# Reading an antibody interface on an antibiotic biosynthesis monooxygenase

A glutamine sits in the middle of a mostly helical patch on the antibiotic biosynthesis monooxygenase from Actinomycetes bacterium, a polar side chain among glycines, alanines and larger hydrophobic residues. The binder facing it is an antibody Fv.

Target sequence: MTIVIRGTLPVRADKRDEAIAAFIAVSEGSESEAGCQVYRFSEDVREPNTFIITEHWDDEAALGGHFQTAHMAAFTSIVGDLLAGAPDVVKYQVSSFGPLHG

Starting antibody: VH: EVQLVQSGAEVKKPGSSVKVSCKASGYSSSSHLLSWVRQAPGQGLEWMGEILPIFRATYYAQKFQGRVTITADESTSTAYMELSSLRSEDTAVYYCARIDPETMTLAYWGQGTLVTVSS VL: NFMLTQPHSVSESPGKTVTISCTRSSGSIGSQPVQWYQQRPGSAPTTVIYRDDERPSGVPDRFSGSIDSSSNSASLTISGLKTEDEADYYCQSIDDYTYEPVFGGGTKLTVL

Predicted structure:
Amino acid sequence: MTIVIRGTLPVRADKRDEAIAAFIAVSEGSESEAGCQVYRFSEDVREPNTFIITEHWDDEAALGGHFQTAHMAAFTSIVGDLLAGAPDVVKYQVSSFGPLHG
Amino acid sequence: EVQLVQSGAEVKKPGSSVKVSCKASGYSSSSHLLSWVRQAPGQGLEWMGEILPIFRATYYAQKFQGRVTITADESTSTAYMELSSLRSEDTAVYYCARIDPETMTLAYWGQGTLVTVSS
Amino acid sequence: NFMLTQPHSVSESPGKTVTISCTRSSGSIGSQPVQWYQQRPGSAPTTVIYRDDERPSGVPDRFSGSIDSSSNSASLTISGLKTEDEADYYCQSIDDYTYEPVFGGGTKLTVL
Repeated sequence: MTIVIRGTLPVRADKRDEAIAAFIAVSEGSESEAGCQVYRFSEDVREPNTFIITEHWDDEAALGGHFQTAHMAAFTSIVGDLLAGAPDVVKYQVSSFGPLHG
Repeated sequence: EVQLVQSGAEVKKPGSSVKVSCKASGYSSSSHLLSWVRQAPGQGLEWMGEILPIFRATYYAQKFQGRVTITADESTSTAYMELSSLRSEDTAVYYCARIDPETMTLAYWGQGTLVTVSS
Repeated sequence: NFMLTQPHSVSESPGKTVTISCTRSSGSIGSQPVQWYQQRPGSAPTTVIYRDDERPSGVPDRFSGSIDSSSNSASLTISGLKTEDEADYYCQSIDDYTYEPVFGGGTKLTVL
């Protein structure tokens, strides 16, 4: 069962460049994980310095493994200093998904 | 220096629940993975589950799925492990342990909490 | 999941060398890092080896770790045994997919 993660990360304006570098690094590590289908940061066009993470994982086990990786540990050890507020992260357990017209 | 201090020993009846606390001092625990590991008398170490508090992300060992709940209270730097439907084979010392991100080992351990399940 | 099998007990005299094995039941021992923990009676475990063969700060160099792909095992070797080395020792690996910690059954080291 595919797992979809959507998270919102408000970044401090004075930490923007550092945060983008950290997001790139953790994304490169996460994309190397066997169960990672999608791992993408984007920026909210209406709220500068608010970043959105979209993740697709093969199953719960793959997502569980992601949290135990060294690149995730490195990211989480610094991310608190980069944020302007609490992250808001939700998980969806997806019974099916496909193209919009399928 | 990271220190993990756990709540005191408990004696429980079969069928009840126990909630063990683990308070972190030193660095914030919200950004580091925290695991719960138990050890029955004379037995080995058994991983129960984990929490990454900053994202409230939990993952449980299959054996304990449905009986264990791991939570965290960021305002007090305290994590909790609750085990329900207790039986005599749940008698064990319960440890909280935090990952060192540089070594990826369970490097910082609480002192352990003995939970005795008896009628 | 796989199992990590350790001898139940080993013993050796002070000053000698002991090796504790940790054999993986399925999949390759080399696919994931192996950690070793020391646990004295009544105490929580402490790390003595991480990432197969590395020592945390403060752990004496008489503790060493190794991997043997042909026997699909890891080993903890303690040279120059001291009475304070008397403890239980656990190897630990992780599942290749879930990264769940998997502990060996533990080995009681007696120093006679």

All structures and outcomes here are computed predictions, and none is an experimental measurement. Residues are numbered sequentially along each chain, without an antibody numbering scheme.

At the start, target Gln68 hydrogen-bonds to heavy-chain Glu50. The rest of that loop, CDR-H2, reaches target Phe67 and its hydrophobic neighbors, CDR-H3 covers target Ala70 and Ala73, and CDR-L3 lies along target Ala61 and Gly65.

## 1. Heavy-chain tyrosine 59 to arginine

Changing heavy-chain tyrosine 59 to arginine makes a better binder: agree or disagree?

Disagree; predicted binding is about equal. Either CDR-H2 side chain rests against target Gly64, so arginine's long stem may stand in for the ring. Other contacts shuffle, and the start remains the running best.

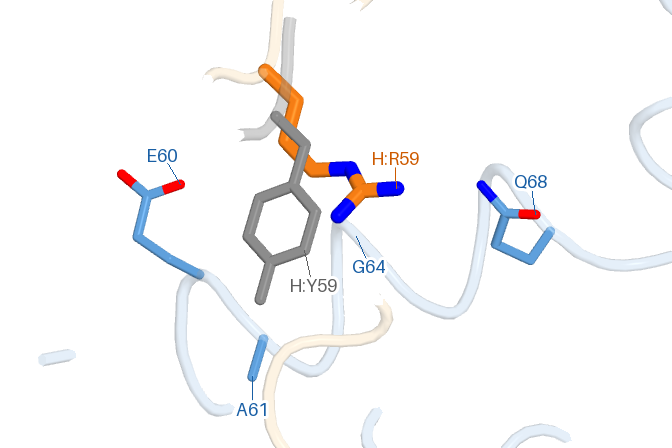
Heavy-chain tyrosine 59 (gray) to arginine (orange), with target Glu60, Ala61, Gly64 and Gln68 in blue. Throughout, dashed lines are the polar contacts of just the one model drawn; the discussion ignores those that don't recur across predictions.

## 2. Light-chain threonine 98 to leucine

What does light-chain threonine 98 to leucine do to binding?

It leaves predicted binding about unchanged. This CDR-L3 threonine touches target Ala61 and forms a backbone-to-backbone hydrogen bond with Gly65, while leucine only grazes both. Those contacts seem to contribute little, and threonine stays.

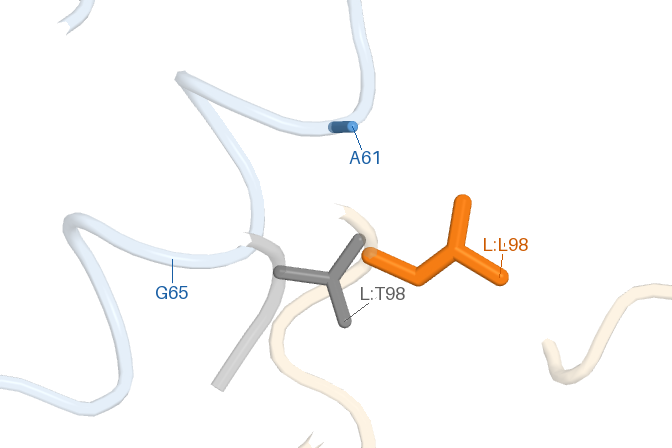
Light-chain threonine 98 to leucine, with target Ala61 and Gly65.

## 3. Heavy-chain serine 31 to glycine

Would skipping heavy-chain serine 31 to glycine mean missing a better binder?

Yes, it is predicted to bind better, and it becomes the running best. This CDR-H1 position hydrogen-bonds to target Thr76 through its backbone either way, so the contacts do not explain the gain.

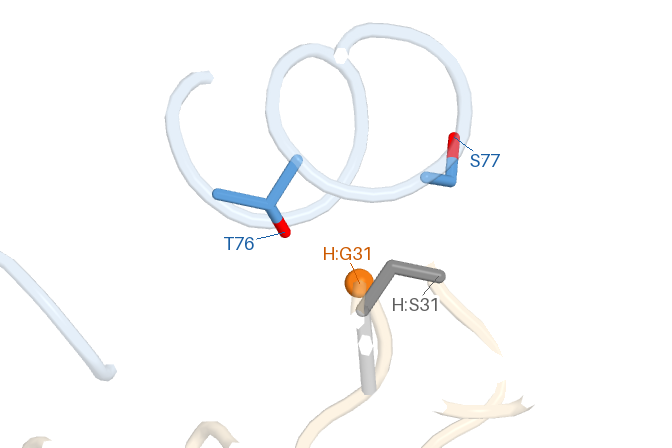
Heavy-chain serine 31 to glycine, with target Thr76 and Ser77.

## 4. Heavy-chain histidine 32 to valine and methionine 104 to tyrosine

Do heavy-chain histidine 32 to valine and methionine 104 to tyrosine leave binding intact?

No, predicted binding falls sharply. The histidine lies against target Ser77, and the methionine spans target Gln68, Thr69, Ala70 and Ala73. The mutant cannot be placed reliably, so its contacts are unknown, and neither mutation can be blamed alone.

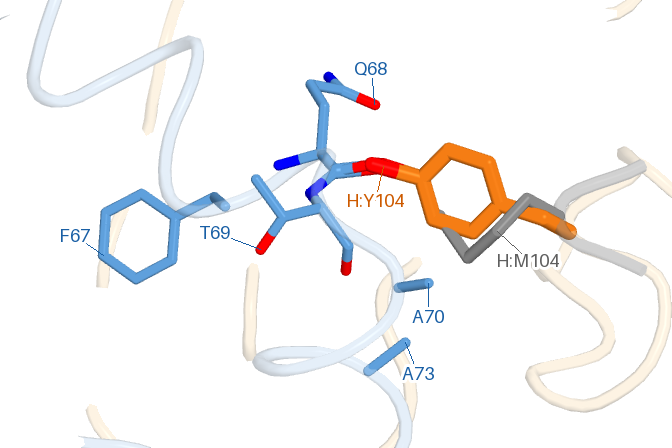
Heavy-chain methionine 104 to tyrosine, with target Gln68, Thr69, Ala70 and Ala73.

## 5. Light-chain tyrosine 99 to serine

Is light-chain tyrosine 99 to serine bad news for binding?

No, good news: predicted binding rises. Tyrosine leans on target Gly65 and Gln68. Serine instead hydrogen-bonds to the backbone of target Ala61 and Gly65, while its own backbone bonds to Gln68. A short hydroxyl side chain probably suits a helix whose small residues leave the backbone accessible. Serine is carried forward.

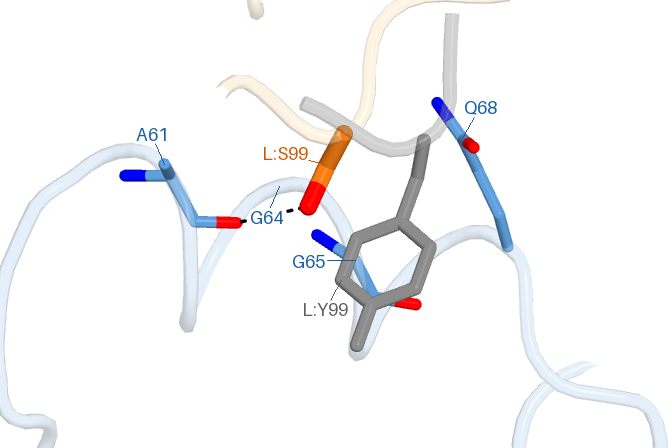
Light-chain tyrosine 99 to serine, with target Ala61, Gly64, Gly65 and Gln68.

## 6. Heavy-chain phenylalanine 55 to leucine

The heavy-chain phenylalanine 55 to leucine mutant beats the running best: agree or disagree?

Disagree; it is predicted to bind far worse. The CDR-H2 ring nestles against target Met72, Pro87 and Val89, which leucine only brushes. This hydrophobic patch appears to need the reach and breadth of the ring.

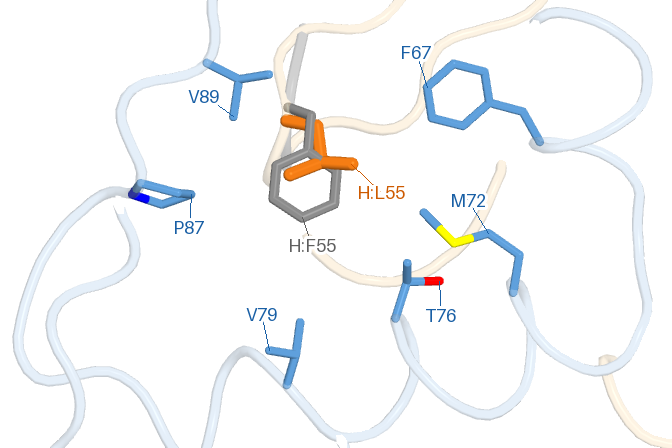
Heavy-chain phenylalanine 55 to leucine, with target Phe67, Met72, Pro87 and Val89.

## 7. Light-chain serine 99 to proline and proline 101 to leucine

How do light-chain serine 99 to proline and proline 101 to leucine affect binding?

They greatly impair predicted binding. The new proline touches target Gly64 and Gln68 without serine's hydrogen bonds, and the leucine finds no lasting contact. Proline lacks both a hydroxyl and a backbone NH, a plausible cause, although the two mutations are not separated.

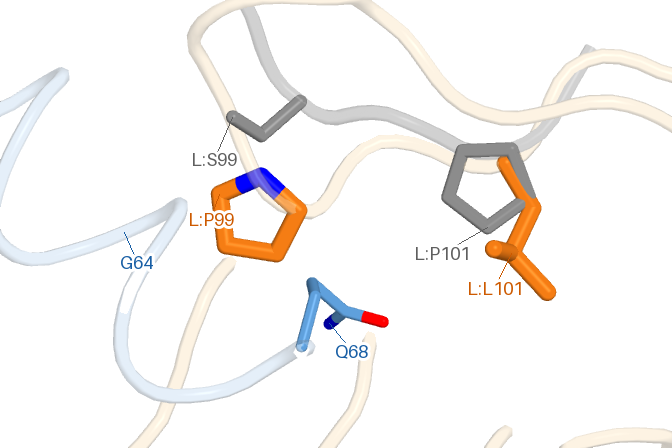
Light-chain serine 99 to proline and proline 101 to leucine, with target Gly64 and Gln68 and the old binder overlaid on the new pose.

## 8. Heavy-chain methionine 104 to leucine

Would dropping heavy-chain methionine 104 to leucine from the panel mean missing a better binder?

No, predicted binding declines. Methionine stretches from CDR-H3 across target Gln68, Thr69, Ala70 and Ala73, whereas leucine keeps only Ala70. In this background, the shorter, branched side chain may cover too little.

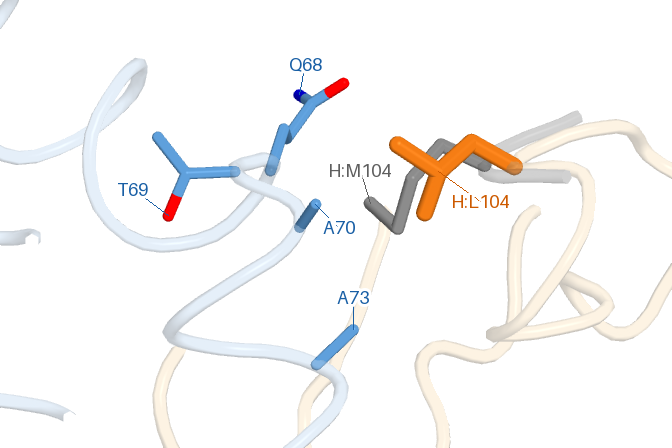
Heavy-chain methionine 104 to leucine, with target Gln68, Thr69, Ala70 and Ala73.

## 9. Light-chain proline 101 to lysine

Does light-chain proline 101 to lysine leave binding intact?

Yes, predicted binding is essentially untouched. Lysine hydrogen-bonds to target Gln68, which proline hardly reaches, but heavy-chain Met104 loses target Ala70. The effects may cancel, and the running best stands.

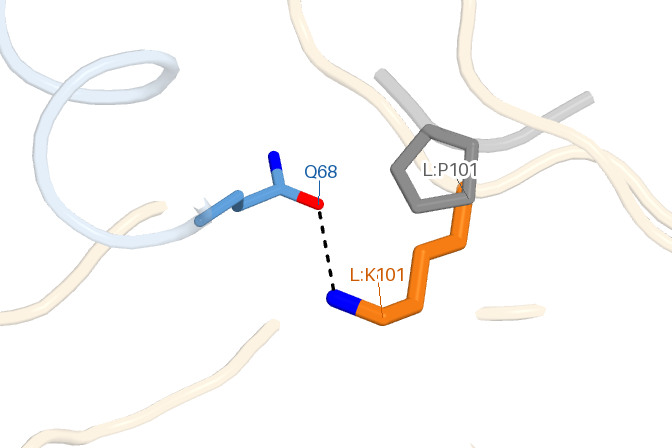
Light-chain proline 101 to lysine, with target Gln68.

## 10. Heavy-chain isoleucine 54 to proline and light-chain serine 99 to tyrosine

Is pairing heavy-chain isoleucine 54 to proline with light-chain serine 99 to tyrosine bad news?

Yes, predicted binding suffers badly. The isoleucine only skims target Val79, Gly80 and Pro87, while the serine bonds to the target helix. No dependable model of the mutant complex emerges. Tyrosine undoes an earlier gain, and proline may also distort CDR-H2.

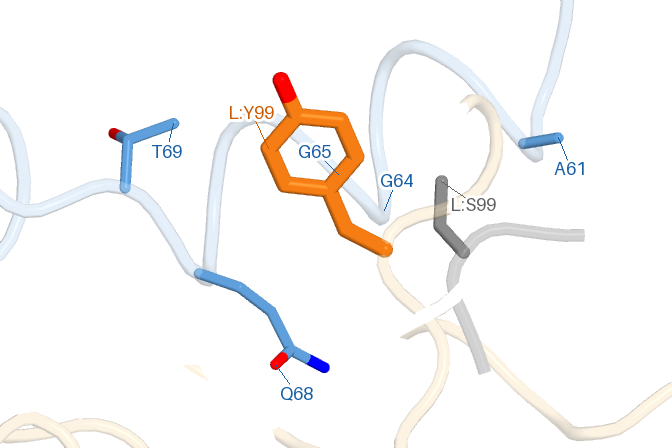
Light-chain serine 99 to tyrosine, with target Ala61, Gly65, Gln68 and Thr69.

## 11. Light-chain serine 99 to glycine

Light-chain serine 99 to glycine improves on the running best: agree or disagree?

Disagree; it is predicted to bind worse. Glycine loses the hydrogen bonds to target Ala61, Gly65 and Gln68, although its loop neighbors gain contact with Ala61. Smallness alone seems insufficient, which points to serine's hydroxyl.

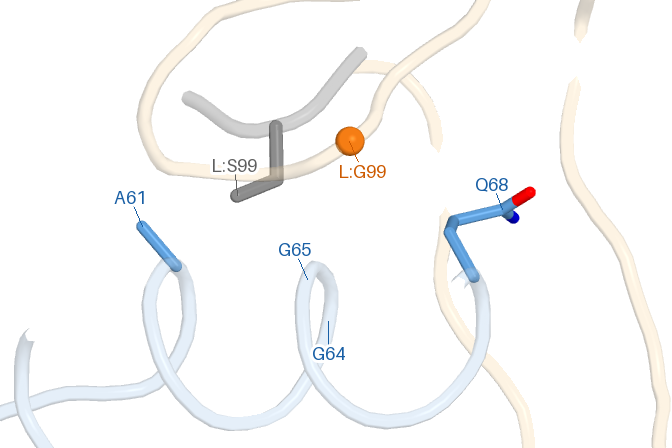
Light-chain serine 99 to glycine, with target Ala61, Gly64, Gly65 and Gln68.

## 12. Heavy-chain leucine 33 to lysine and isoleucine 54 to valine

What do heavy-chain leucine 33 to lysine and isoleucine 54 to valine do to binding?

They severely impair predicted binding. The leucine sits against target Phe67 and Gln68, while the isoleucine makes only glancing contacts. A charge beside Phe67 could be costly, but the mutant's placement is uncertain and neither mutation is tested alone.

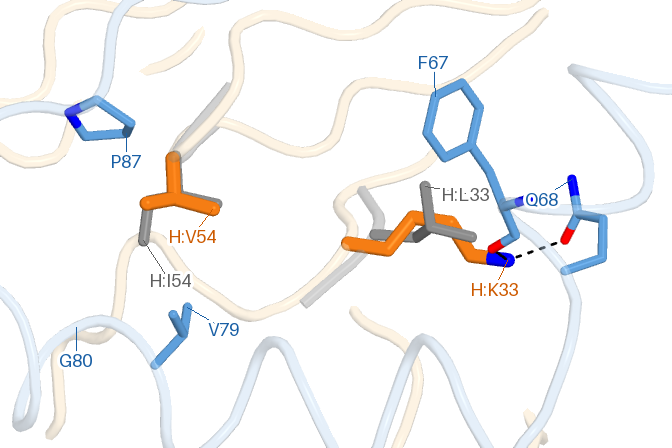
Heavy-chain leucine 33 to lysine and isoleucine 54 to valine, with target Phe67, Gln68, Val79, Gly80 and Pro87.

## 13. Heavy-chain glutamate 50 to arginine

Would leaving out heavy-chain glutamate 50 to arginine mean missing a better binder?

No, modelled binding declines. Arginine trades glutamate's hydrogen bond with target Gln68 for one to the backbone of Gly64, and light-chain Ser99 loses its bond to target Ala61. The longer, oppositely charged side chain may unsettle its neighbors.

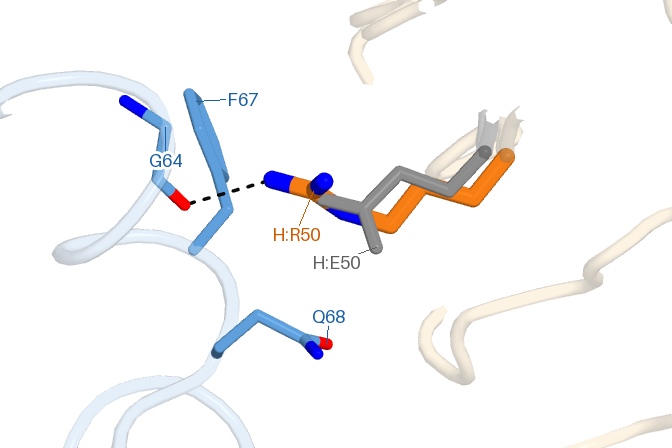
Heavy-chain glutamate 50 to arginine, with target Gly64, Phe67 and Gln68.

## 14. Light-chain serine 99 to methionine

Does light-chain serine 99 to methionine leave binding intact?

No, it impairs predicted binding. Methionine lies across target Gly64, Gly65 and Gln68 but makes none of serine's hydrogen bonds. As with tyrosine, packing seems a poor substitute.

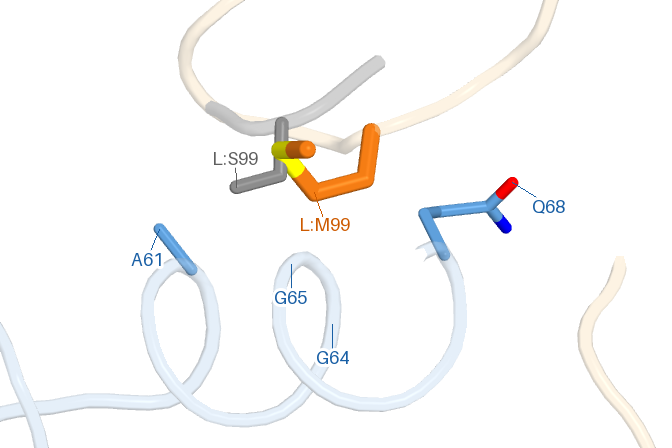
Light-chain serine 99 to methionine, with target Ala61, Gly64, Gly65 and Gln68.

## 15. Heavy-chain leucine 52 to isoleucine

Is heavy-chain leucine 52 to isoleucine bad news for binding?

Yes, predicted binding suffers. Isoleucine keeps leucine's contacts with target Phe67 and Thr76 and adds Met72, while heavy-chain His32 loses a hydrogen bond to target Ser77. With CDR-H2 touching more of the target, the contacts do not clearly explain the decline.

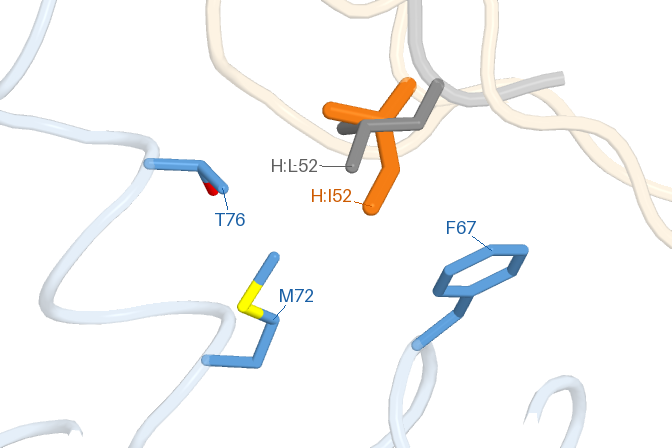
Heavy-chain leucine 52 to isoleucine, with target Phe67, Met72 and Thr76.

## 16. Heavy-chain proline 101 to asparagine and light-chain tyrosine 97 to aspartate

Heavy-chain proline 101 to asparagine with light-chain tyrosine 97 to aspartate beats the running best: agree or disagree?

Agree, it is predicted to bind better, and both mutations are kept. Proline scarcely meets target Ala73 and Ser77, whereas asparagine hydrogen-bonds to Ser77 and the backbone of Ala73. Light-chain position 97 only grazes target Ala61 either way. Heavy-chain His32 and Glu50 lose their bonds to target Ser77 and Gln68, respectively. The new polar contacts may help, but the gain belongs to the pair.

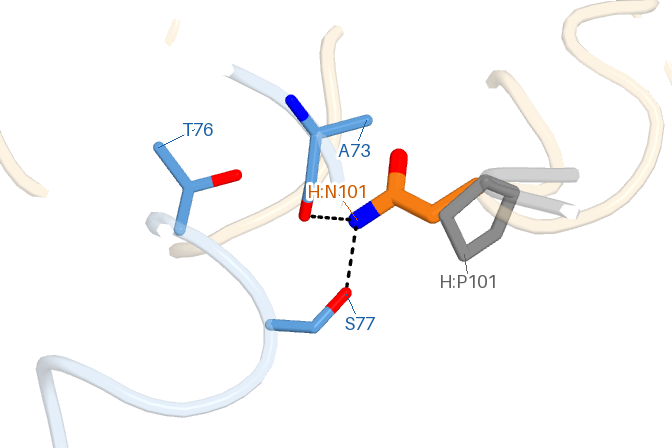
Heavy-chain proline 101 to asparagine, with target Ala73, Thr76 and Ser77.

## 17. Heavy-chain methionine 104 to leucine and light-chain proline 101 to lysine

What does combining heavy-chain methionine 104 to leucine with light-chain proline 101 to lysine do?

It enhances predicted binding, giving a new running best. Leucine rests on target Ala70 in place of methionine's contacts with Gln68 and Ala73, and lysine hydrogen-bonds to Gln68. Singly, in an earlier background, leucine is unfavorable and lysine neutral. Lysine may take over at target Gln68 as methionine withdraws, or the intervening mutations may change what fits.

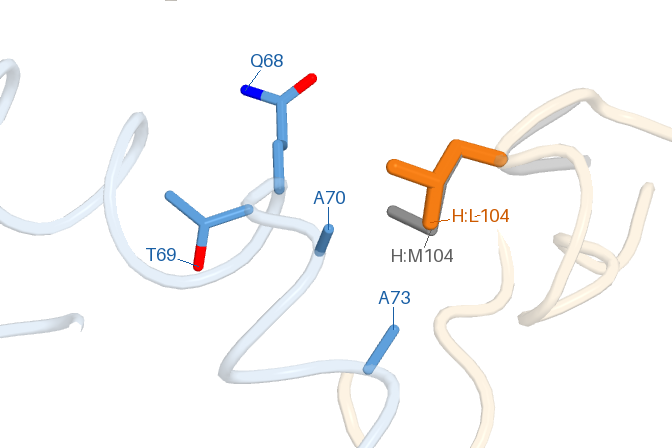
Heavy-chain methionine 104 to leucine, with target Gln68, Thr69, Ala70 and Ala73.

## 18. Heavy-chain leucine 33 to methionine and glutamate 50 to arginine

Would passing over heavy-chain leucine 33 to methionine with glutamate 50 to arginine mean missing a better binder?

No, predicted binding declines. Methionine keeps target Phe67 but loses Gln68, arginine only brushes target Gly64 and Phe67, and heavy-chain Tyr59 loses target Ala61 and Gly64. Arginine alone is also unfavorable in mutant 13, while methionine's share is unknown.

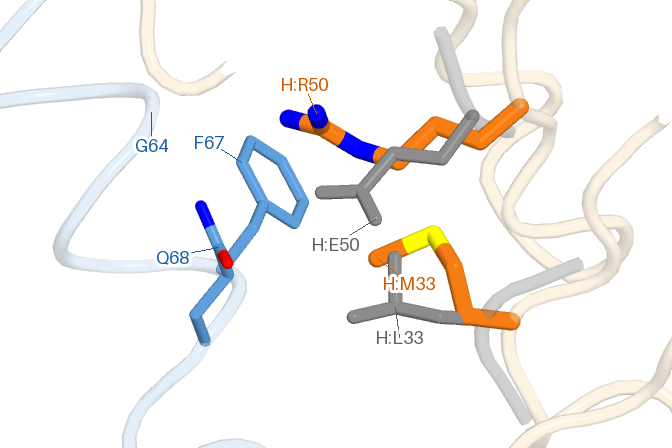
Heavy-chain leucine 33 to methionine and glutamate 50 to arginine, with target Gly64, Phe67 and Gln68.

## What this target wants

The overall best is mutant 17, predicted to bind far better than the start, with a confidently modelled interface. It carries heavy-chain Gly31, Asn101 and Leu104 and light-chain Asp97, Ser99 and Lys101.

Final antibody: VH: EVQLVQSGAEVKKPGSSVKVSCKASGYSSSGHLLSWVRQAPGQGLEWMGEILPIFRATYYAQKFQGRVTITADESTSTAYMELSSLRSEDTAVYYCARIDNETLTLAYWGQGTLVTVSS VL: NFMLTQPHSVSESPGKTVTISCTRSSGSIGSQPVQWYQQRPGSAPTTVIYRDDERPSGVPDRFSGSIDSSSNSASLTISGLKTEDEADYYCQSIDDDTSEKVFGGGTKLTVL

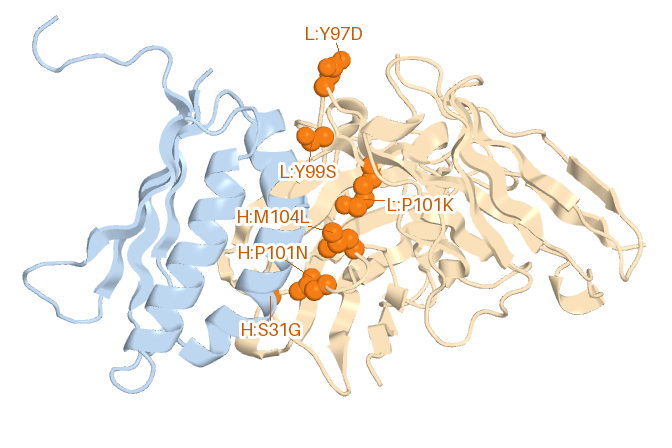
The final complex, with the target pale blue, the binder pale orange and side chains that differ from the start as orange spheres.

The predictions most clearly favor an aromatic ring at heavy-chain 55, against target Phe75, Pro87 and Val89, and serine's small hydroxyl at light-chain 99, bonded to the backbone of target Ala61 and Gly65. They prefer glycine to serine at heavy-chain 31 and leucine to isoleucine at heavy-chain 52. The best design also keeps hydrophobic heavy-chain Leu33 against target Phe67.

Hydrogen-bonding side chains are favored within pairs: heavy-chain Asn101, facing target Ala73 and Ser77, comes with light-chain Asp97, and light-chain Lys101, facing target Gln68, comes with heavy-chain Leu104.

The predictions disfavor leucine at heavy-chain 55, arginine at heavy-chain 50 and every tested replacement for light-chain Ser99. Lysine at heavy-chain 33, proline at heavy-chain 54 and tyrosine at heavy-chain 104 also deserve caution, though each fares badly only in the company of a second mutation and is never tested alone.